Designing an antibody against UPF0102 protein DNJ96_06500

An arginine in a short loop between two strands marks this site on the target, UPF0102 protein DNJ96_06500 from Gammaproteobacteria. The binder is an antibody Fv. Nothing here comes from experiment: structures and binding effects are all computed.

Target sequence: MNDDRRQDSGRAAEARALAFLSAKGLRLLARNWSCRSGEIDLVMLDGGTVVFVEVRYRKHSAWGGALESIDARKRQKLIRTAQFFLLKEQRWSNHPCRFDVIAMDSEQEINWLRNAFDG

Starting antibody: VH: EVQLVESGGDLVKPGGSLKLSCAASGFTFSDYLMSWVRQTPDKRLEWVATIGQSGYQSYYPDTVKGRFTISRDNAKNTLYLQMSSLKSEDTAMYYCTRNGENEDGDNYQMAYWGQGTSVTVSS VL: NIMMTQSPSSLAVSAGEKVTMNCKSSQSLYESVFNENFLAWYQQKPGQSPKLLIYWASNRYSGVPDRFTGSGSGTDFTLTISSVQTEDLAVYYCHQDLGVPPYTFGGGTKLEIK

The predicted pose of the binder on its target:
Amino acid sequence: MNDDRRQDSGRAAEARALAFLSAKGLRLLARNWSCRSGEIDLVMLDGGTVVFVEVRYRKHSAWGGALESIDARKRQKLIRTAQFFLLKEQRWSNHPCRFDVIAMDSEQEINWLRNAFDG
Amino acid sequence: EVQLVESGGDLVKPGGSLKLSCAASGFTFSDYLMSWVRQTPDKRLEWVATIGQSGYQSYYPDTVKGRFTISRDNAKNTLYLQMSSLKSEDTAMYYCTRNGENEDGDNYQMAYWGQGTSVTVSS
Amino acid sequence: NIMMTQSPSSLAVSAGEKVTMNCKSSQSLYESVFNENFLAWYQQKPGQSPKLLIYWASNRYSGVPDRFTGSGSGTDFTLTISSVQTEDLAVYYCHQDLGVPPYTFGGGTKLEIK
């Protein structure tokens, strides 16, 4: 089933993004953190900053190359999900936060966009 | 239209196991957090399990933690509940639920419930 | 866990009468980030699944008659049926959902029509 193969590729991309960010010194706080508003692929700690990470994987680079911006609806869902994370995980609620994007393609190149959008 | 159809309820002995299924249709299944809620014979409603959109994150109350496993197959639009070490207090009608959605796609409280599947745990 | 307490446990009224039932939570259900009270009311008629009546404390779900009104905030919530109809015979449950589990339901208020 094509959905099973996409799911496997997405999980591999998330694992690769986690390894990349960990090698840069970030620490994992949560993976695939979920609430009714949505799901965050990775929540990391960069020094004292909580980093909400969206992992984007495209098996083919046919869509015109550079990182696509995340549309407004997707951004709203990510922001709301992050707000629920901070309400539930109160030990992090007073920490500064940011949203990053990790984009990769089938050739395993990783593009790390820090502060991809404002929360 | 949103439809949730539970199946797999049965009569089982204490200590036994049972797997429930919920077939979903009429919406993009993988976009939604899904839950199981049960209704015991005294008509109390109890939340049993919740699973995140990708199936990676799951949540349980202490009463079932370690005995029940929620899972989903997004390719088949199906939610599951694997129950083991069943006790008489697990006797209930088991409902599959999904939260509602407004025009802007914001999620709100459980708006869609299946008709339920009955589980009886009795010697 | 947030405890949800409903009162009364049961009541019986004549058709056309006004009915009020209450739900109290052990913690505030108001979330200032969302400016919402995360409290729902459900109706369960005999032999049926629960049906959503009221979401976010005071909003009627699609298809719910305007005789049903939800009110209250914080920890104290009320469901009112302004003129009870015979088809309103049901158990009514309140429910909290702060966006993530755990979720809790009240014990229910059984409404009977004399």

Antibody residues carry H: or L: for the heavy or light chain, each numbered sequentially, and target residues have no prefix. Initially the loop arginine, Arg36, meets CDR-H1, CDR-H3 and CDR-L3. CDR-H2 lies along the flanking strands, and CDR-L1 covers the helix bearing Arg80 and Phe84.

What happens when the first round makes H:D104E/H:N107D/H:Y108V/H:Q109M in CDR-H3? Predicted affinity is higher, and this becomes the working design. H:Asp107 keeps the asparagine's backbone hydrogen bond to Arg36, adding packing against Ser37 and a salt bridge to Lys77. The other positions make little or no contact, but no substitution can be credited alone.

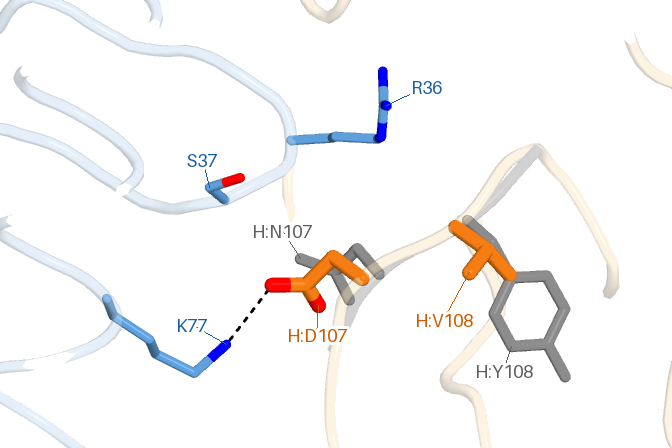
H:N107D/H:Y108V near Arg36, Ser37 and Lys77, with old side chains gray, new ones orange and target residues blue. Here and below, any dashes link polar atoms that lie close in one sampled model; some don't hold up in repeat predictions, and the text doesn't count them.

How does H:L33S/H:N99W/L:D97Q/L:V100E fare? It is predicted to be severely damaging, and no reliable binding pose emerges. Previously H:Leu33 and H:Asn99 rested against Arg36, L:Asp97 paired with its charge, and L:Val100 touched Trp33, Cys35 and Lys88. Removing both charge pairing and nonpolar packing plausibly undoes the fit.

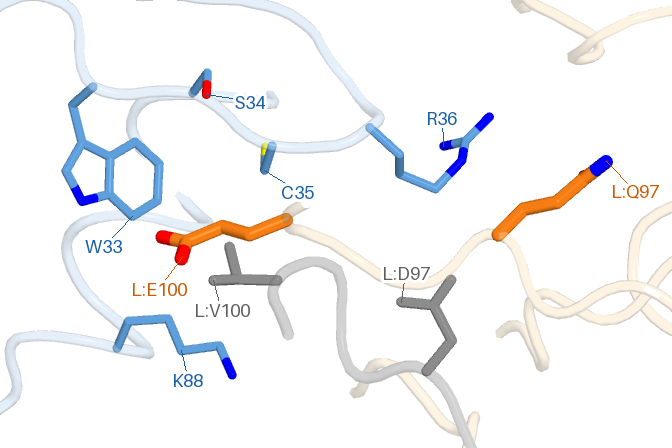
L:V100E/L:D97Q with Trp33, Cys35, Arg36 and Lys88.

What follows from H:Y56L/H:N99S/H:D106Y/L:F38L? The variant is expected to be a much weaker binder, with no dependable placement. The substitutions put several contacts at risk together: H:Tyr56's hydrogen bond to Arg11, H:Asp106's salt bridge to Arg80, and the packing of H:Asn99 against Arg36 and L:Phe38 against Phe84.

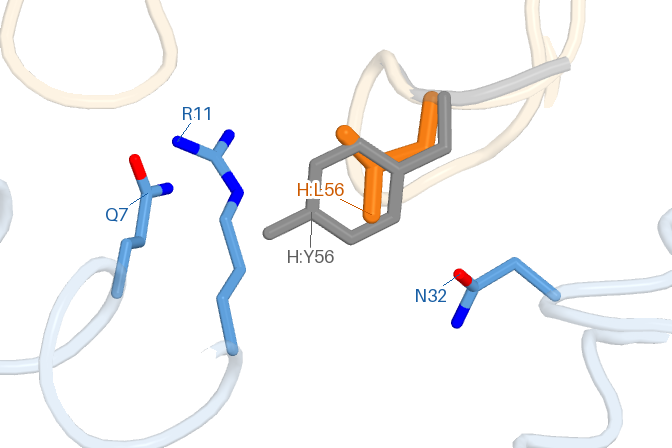
H:Y56L with Gln7, Arg11 and Asn32.

What does L:D97G, in CDR-L3, do alone? The predicted effect is strongly negative. Glycine gives up the salt bridge and only grazes Arg36, while H:Asp107 loses its backbone hydrogen bond to that arginine. The carboxylate probably holds Arg36 in position for other partners.

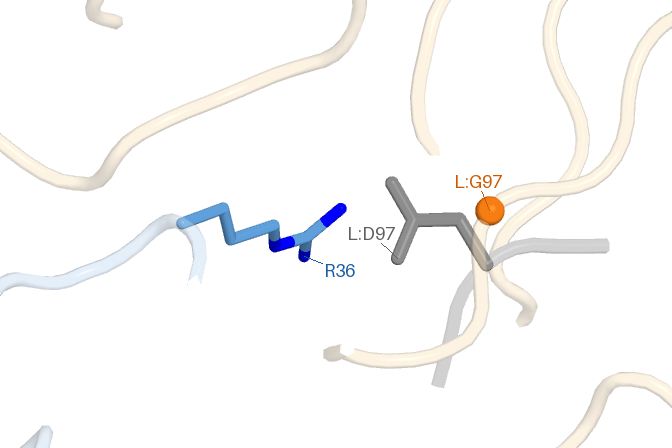
L:D97G beside Arg36.

How does H:G52V/H:Q53M/H:N99S/L:F38Y compare with the working design? Predicted affinity is far lower, and the pose is uncertain. In CDR-H2, H:Gly52 lay close to Ser34 and H:Gln53 hydrogen-bonded to the Cys35 backbone. Valine may crowd the strand, and methionine lacks glutamine's amide, though the substitutions beside Arg36 and Phe84 could also contribute.

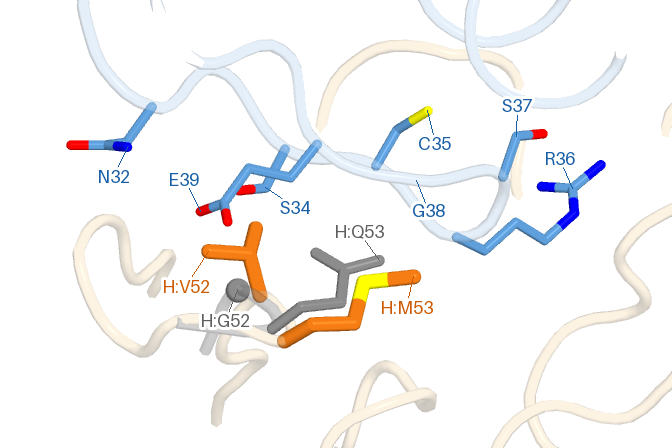
H:Q53M/H:G52V laid onto the earlier design's pose, near Ser34, Cys35 and Gly38.

What comes of H:N99Y/H:D107S/L:V33I/L:F38W? This set is predicted to be damaging. H:Tyr99 and H:Ser107 still contact Arg36, L:Ile33 reaches beyond Gln83 to Phe84 and Leu87, and L:Trp38 meets Arg36 instead of Phe84. However, the pose shifts, and losses include the Lys77 salt bridge, L:Gly99's backbone hydrogen bond to Arg36 and L:Val100's contact with Trp33. The bulkier side chains may displace CDR-L3.

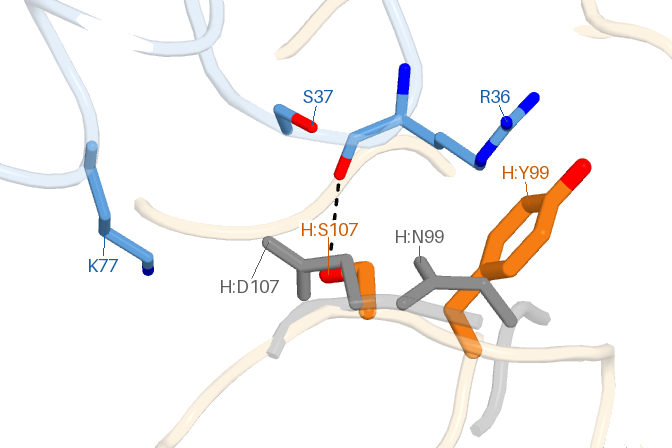
H:D107S/H:N99Y with Arg36, Ser37 and Lys77.

What if CDR-L3 takes L:D97Q/L:G99W? A much weaker binder is expected, and the complex cannot be placed with confidence. Glutamine lacks the charge that paired with Arg36, and tryptophan may obstruct the close approach that let glycine bond to the Arg36 backbone.

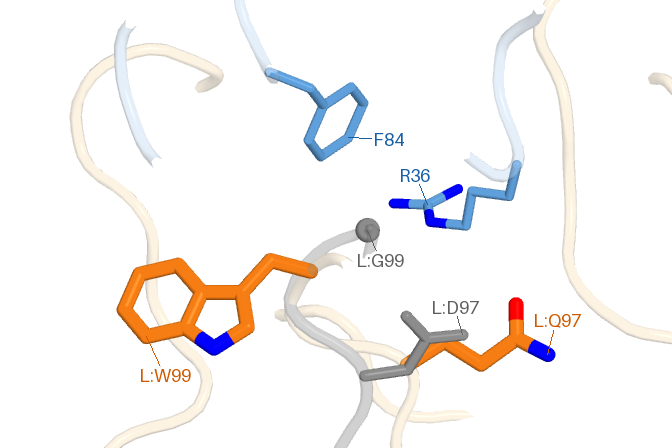
L:G99W/L:D97Q with Arg36 and Phe84.

What is the effect of H:S30V in CDR-H1? It is predicted to be tolerated, without gain, and is not kept. Neither serine nor valine makes lasting contact with the target, which probably explains the indifference.

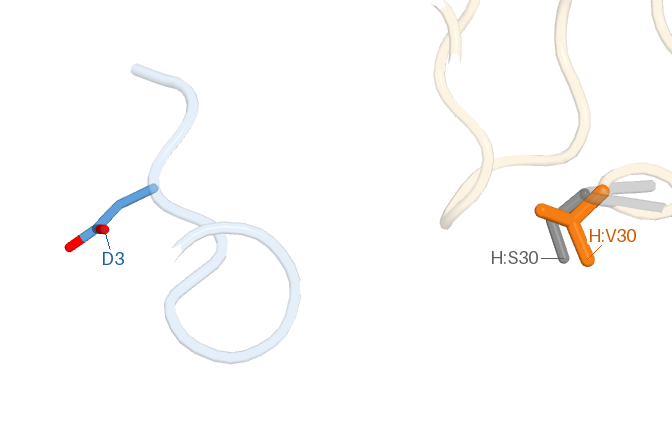
H:S30V shown with Asp3.

How does H:D107S fare by itself? Predicted affinity is about unchanged, so aspartate stays. Serine loses the Lys77 salt bridge and Ser37 packing but keeps the backbone hydrogen bond to Arg36. It also bonds to that residue's backbone, as H:Gln53 now does to Gly38's. The salt bridge thus seems dispensable, or offset by these gains.

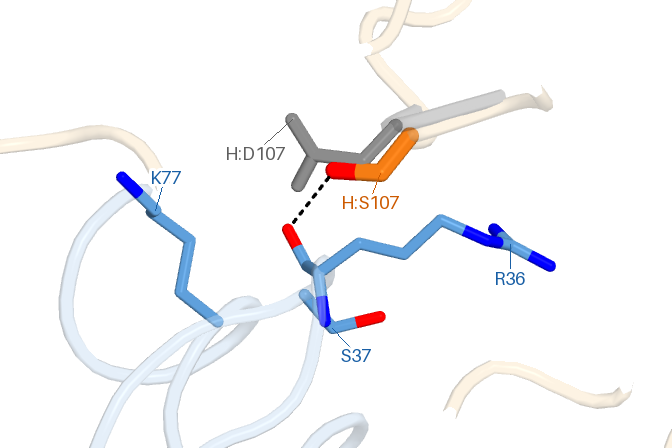
H:D107S with Arg36, Ser37 and Lys77.

What does a round of H:S30L/H:L33Y/H:Y59D/H:D107E bring? The predicted effect is negative. H:Leu30 stays out of contact, and H:Tyr33 packs where leucine did. H:Asp59 loses tyrosine's hydrogen bond to the Ser34 backbone, and H:Glu107 retains only packing against Arg36. CDR-L3 also loses contacts with Trp33, Cys35 and Arg36, suggesting that the disturbance spreads across the interface.

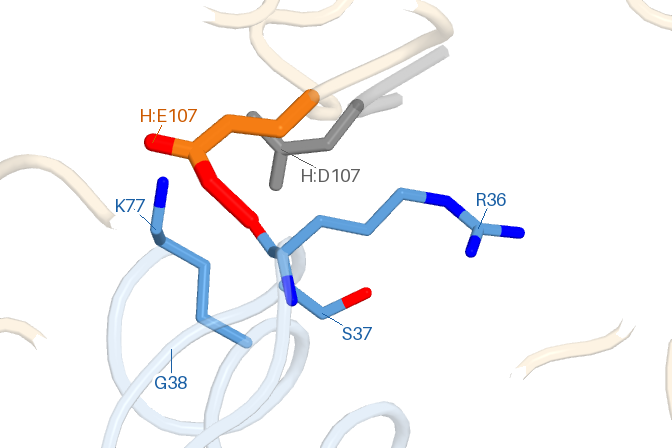
H:D107E with Arg36, Ser37, Gly38 and Lys77.

Where does H:L33V/L:G99I lead? Predicted affinity is much lower, with no trustworthy pose. The shorter valine may not reach Cys35 and Arg36 as leucine did, while branched isoleucine may disrupt the backbone pairing with Arg36. Their effects cannot be separated.

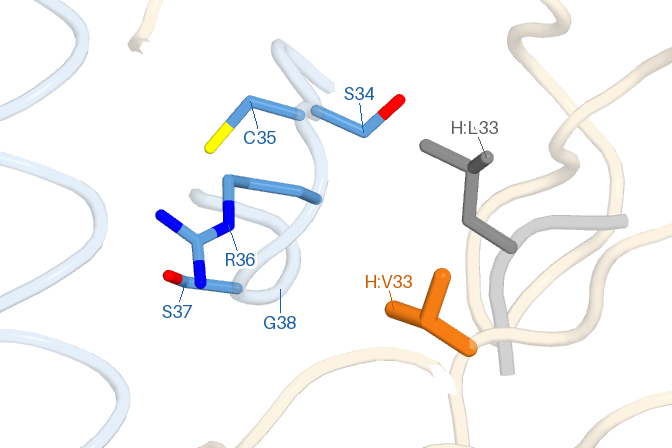
H:L33V beside the target segment from Ser34 to Gly38.

What about H:G52N/H:V108A/L:D97Y/L:L98D? It is predicted to be highly damaging and leaves the binding geometry unresolved. H:Gly52, H:Val108 and L:Leu98 only brushed the target, whereas L:Asp97 formed a salt bridge with Arg36. Given the result for L:D97G, losing that charge is a likely contributor.

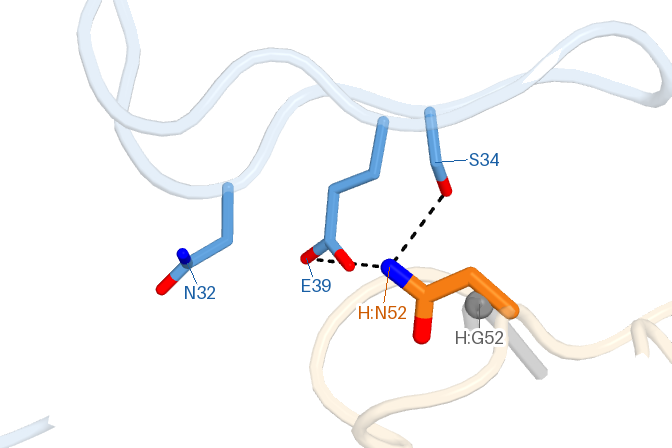
H:G52N with Asn32, Ser34 and Glu39.

What does H:D106L/L:F34Y do opposite the target helix? The pair is predicted to be advantageous and joins the working design. H:Leu106 trades a salt bridge with Arg80 for packing against it. L:Tyr34 leaves Gln83, keeps its ring against Arg80 and Phe84, and adds hydrogen bonds to Ser37 and Arg80. Nearby, L:Glu31 gains contact with Phe84, and L:Val33 with Arg80 and Phe84. A closer fit to the helix may outweigh the lost charge pair.

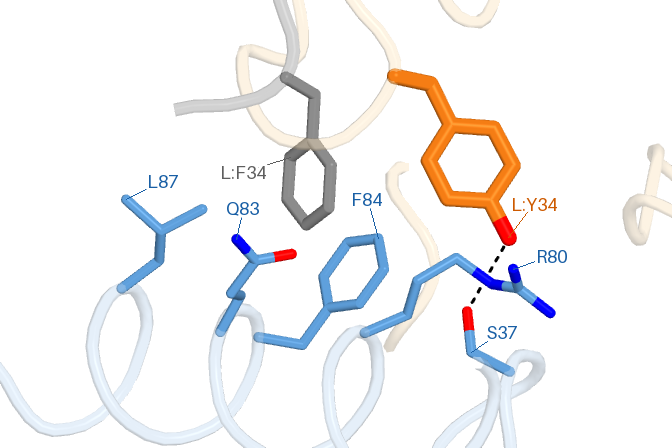
L:F34Y with Ser37, Arg80, Gln83 and Phe84.

How does L:F38E, in CDR-L1, compare? The variant is expected to be a stronger binder and becomes the working design. The phenylalanine by now only skims Arg36 and Phe84, whereas glutamate forms a salt bridge with Arg36. CDR-H2 gains hydrogen bonds to Gly38 and Arg11, although bonds to Ser37 and H:Tyr56's packing against Arg11 disappear. Another negative charge apparently suits the arginine better than an underused ring.

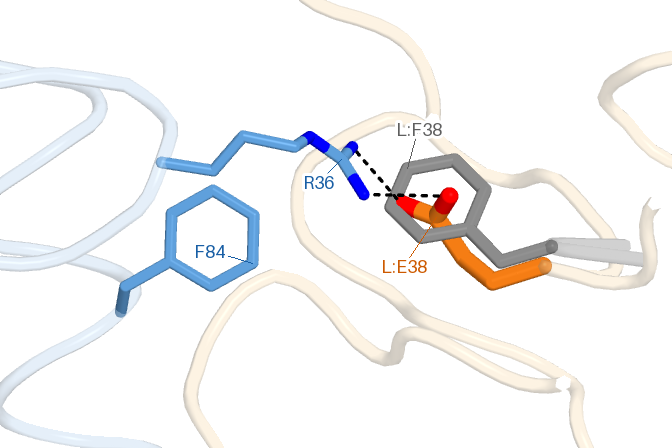
L:F38E with Arg36 and Phe84.

What happens with L:D97W in this setting? Predicted affinity is far lower, so aspartate remains. Tryptophan lies against Arg36 but loses both the salt bridge and the backbone hydrogen bond. H:Asp107 also loses the salt bridge it has by now formed with Arg36. New contacts at Arg11 and Arg80 apparently cannot compensate.

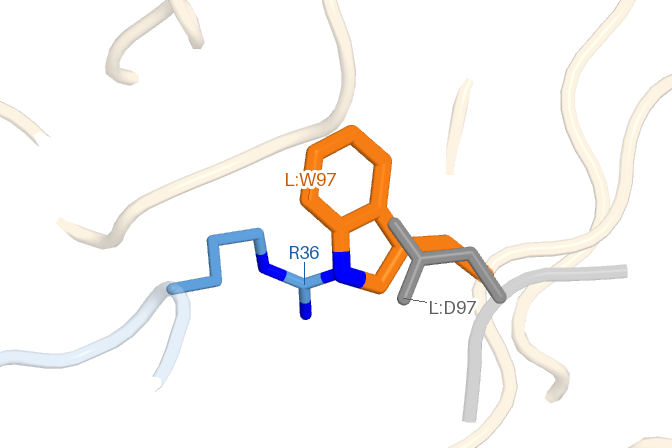
L:D97W beside Arg36.

The best design overall combines H:D104E/H:D106L/H:N107D/H:Y108V/H:Q109M with L:F34Y/L:F38E. Its interface is modelled with confidence, and its predicted affinity is far higher than the starting antibody's.

Final antibody: VH: EVQLVESGGDLVKPGGSLKLSCAASGFTFSDYLMSWVRQTPDKRLEWVATIGQSGYQSYYPDTVKGRFTISRDNAKNTLYLQMSSLKSEDTAMYYCTRNGENEEGLDVMMAYWGQGTSVTVSS VL: NIMMTQSPSSLAVSAGEKVTMNCKSSQSLYESVYNENELAWYQQKPGQSPKLLIYWASNRYSGVPDRFTGSGSGTDFTLTISSVQTEDLAVYYCHQDLGVPPYTFGGGTKLEIK

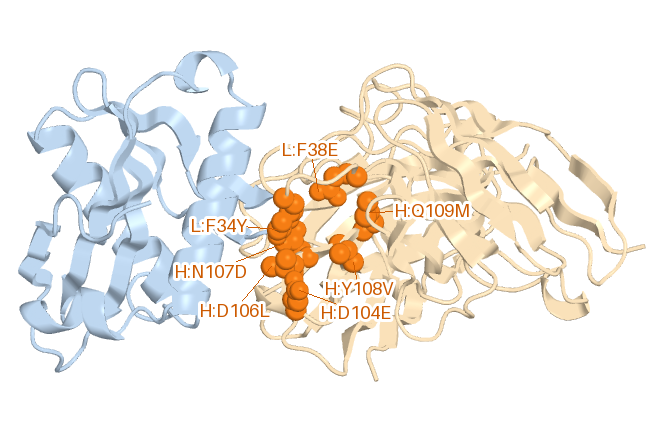
The final complex, with the target pale blue, the antibody pale orange and side chains that differ from the start as orange spheres.

The predictions favor a binder that surrounds Arg36 with carboxylates. L:Asp97 and L:Glu38 have the clearest support, while H:Asp107 can give way to serine, at least in the earlier design. H:Leu33 and H:Asn99 supply compact packing, and L:Gly99 pairs with the arginine's backbone. Around this core, the favored design sets nonpolar or aromatic L:Val33, L:Tyr34 and L:Val100 against the helix, while polar H:Gln53, H:Ser54, H:Gln57 and H:Tyr59 hydrogen-bond to the strands.

Above all, the predictions disfavor removing the charge of L:Asp97. They also discourage enlarging L:Gly99 or H:Gly52 and replacing H:Leu33 or H:Asn99, although those warnings rest only on combined substitutions.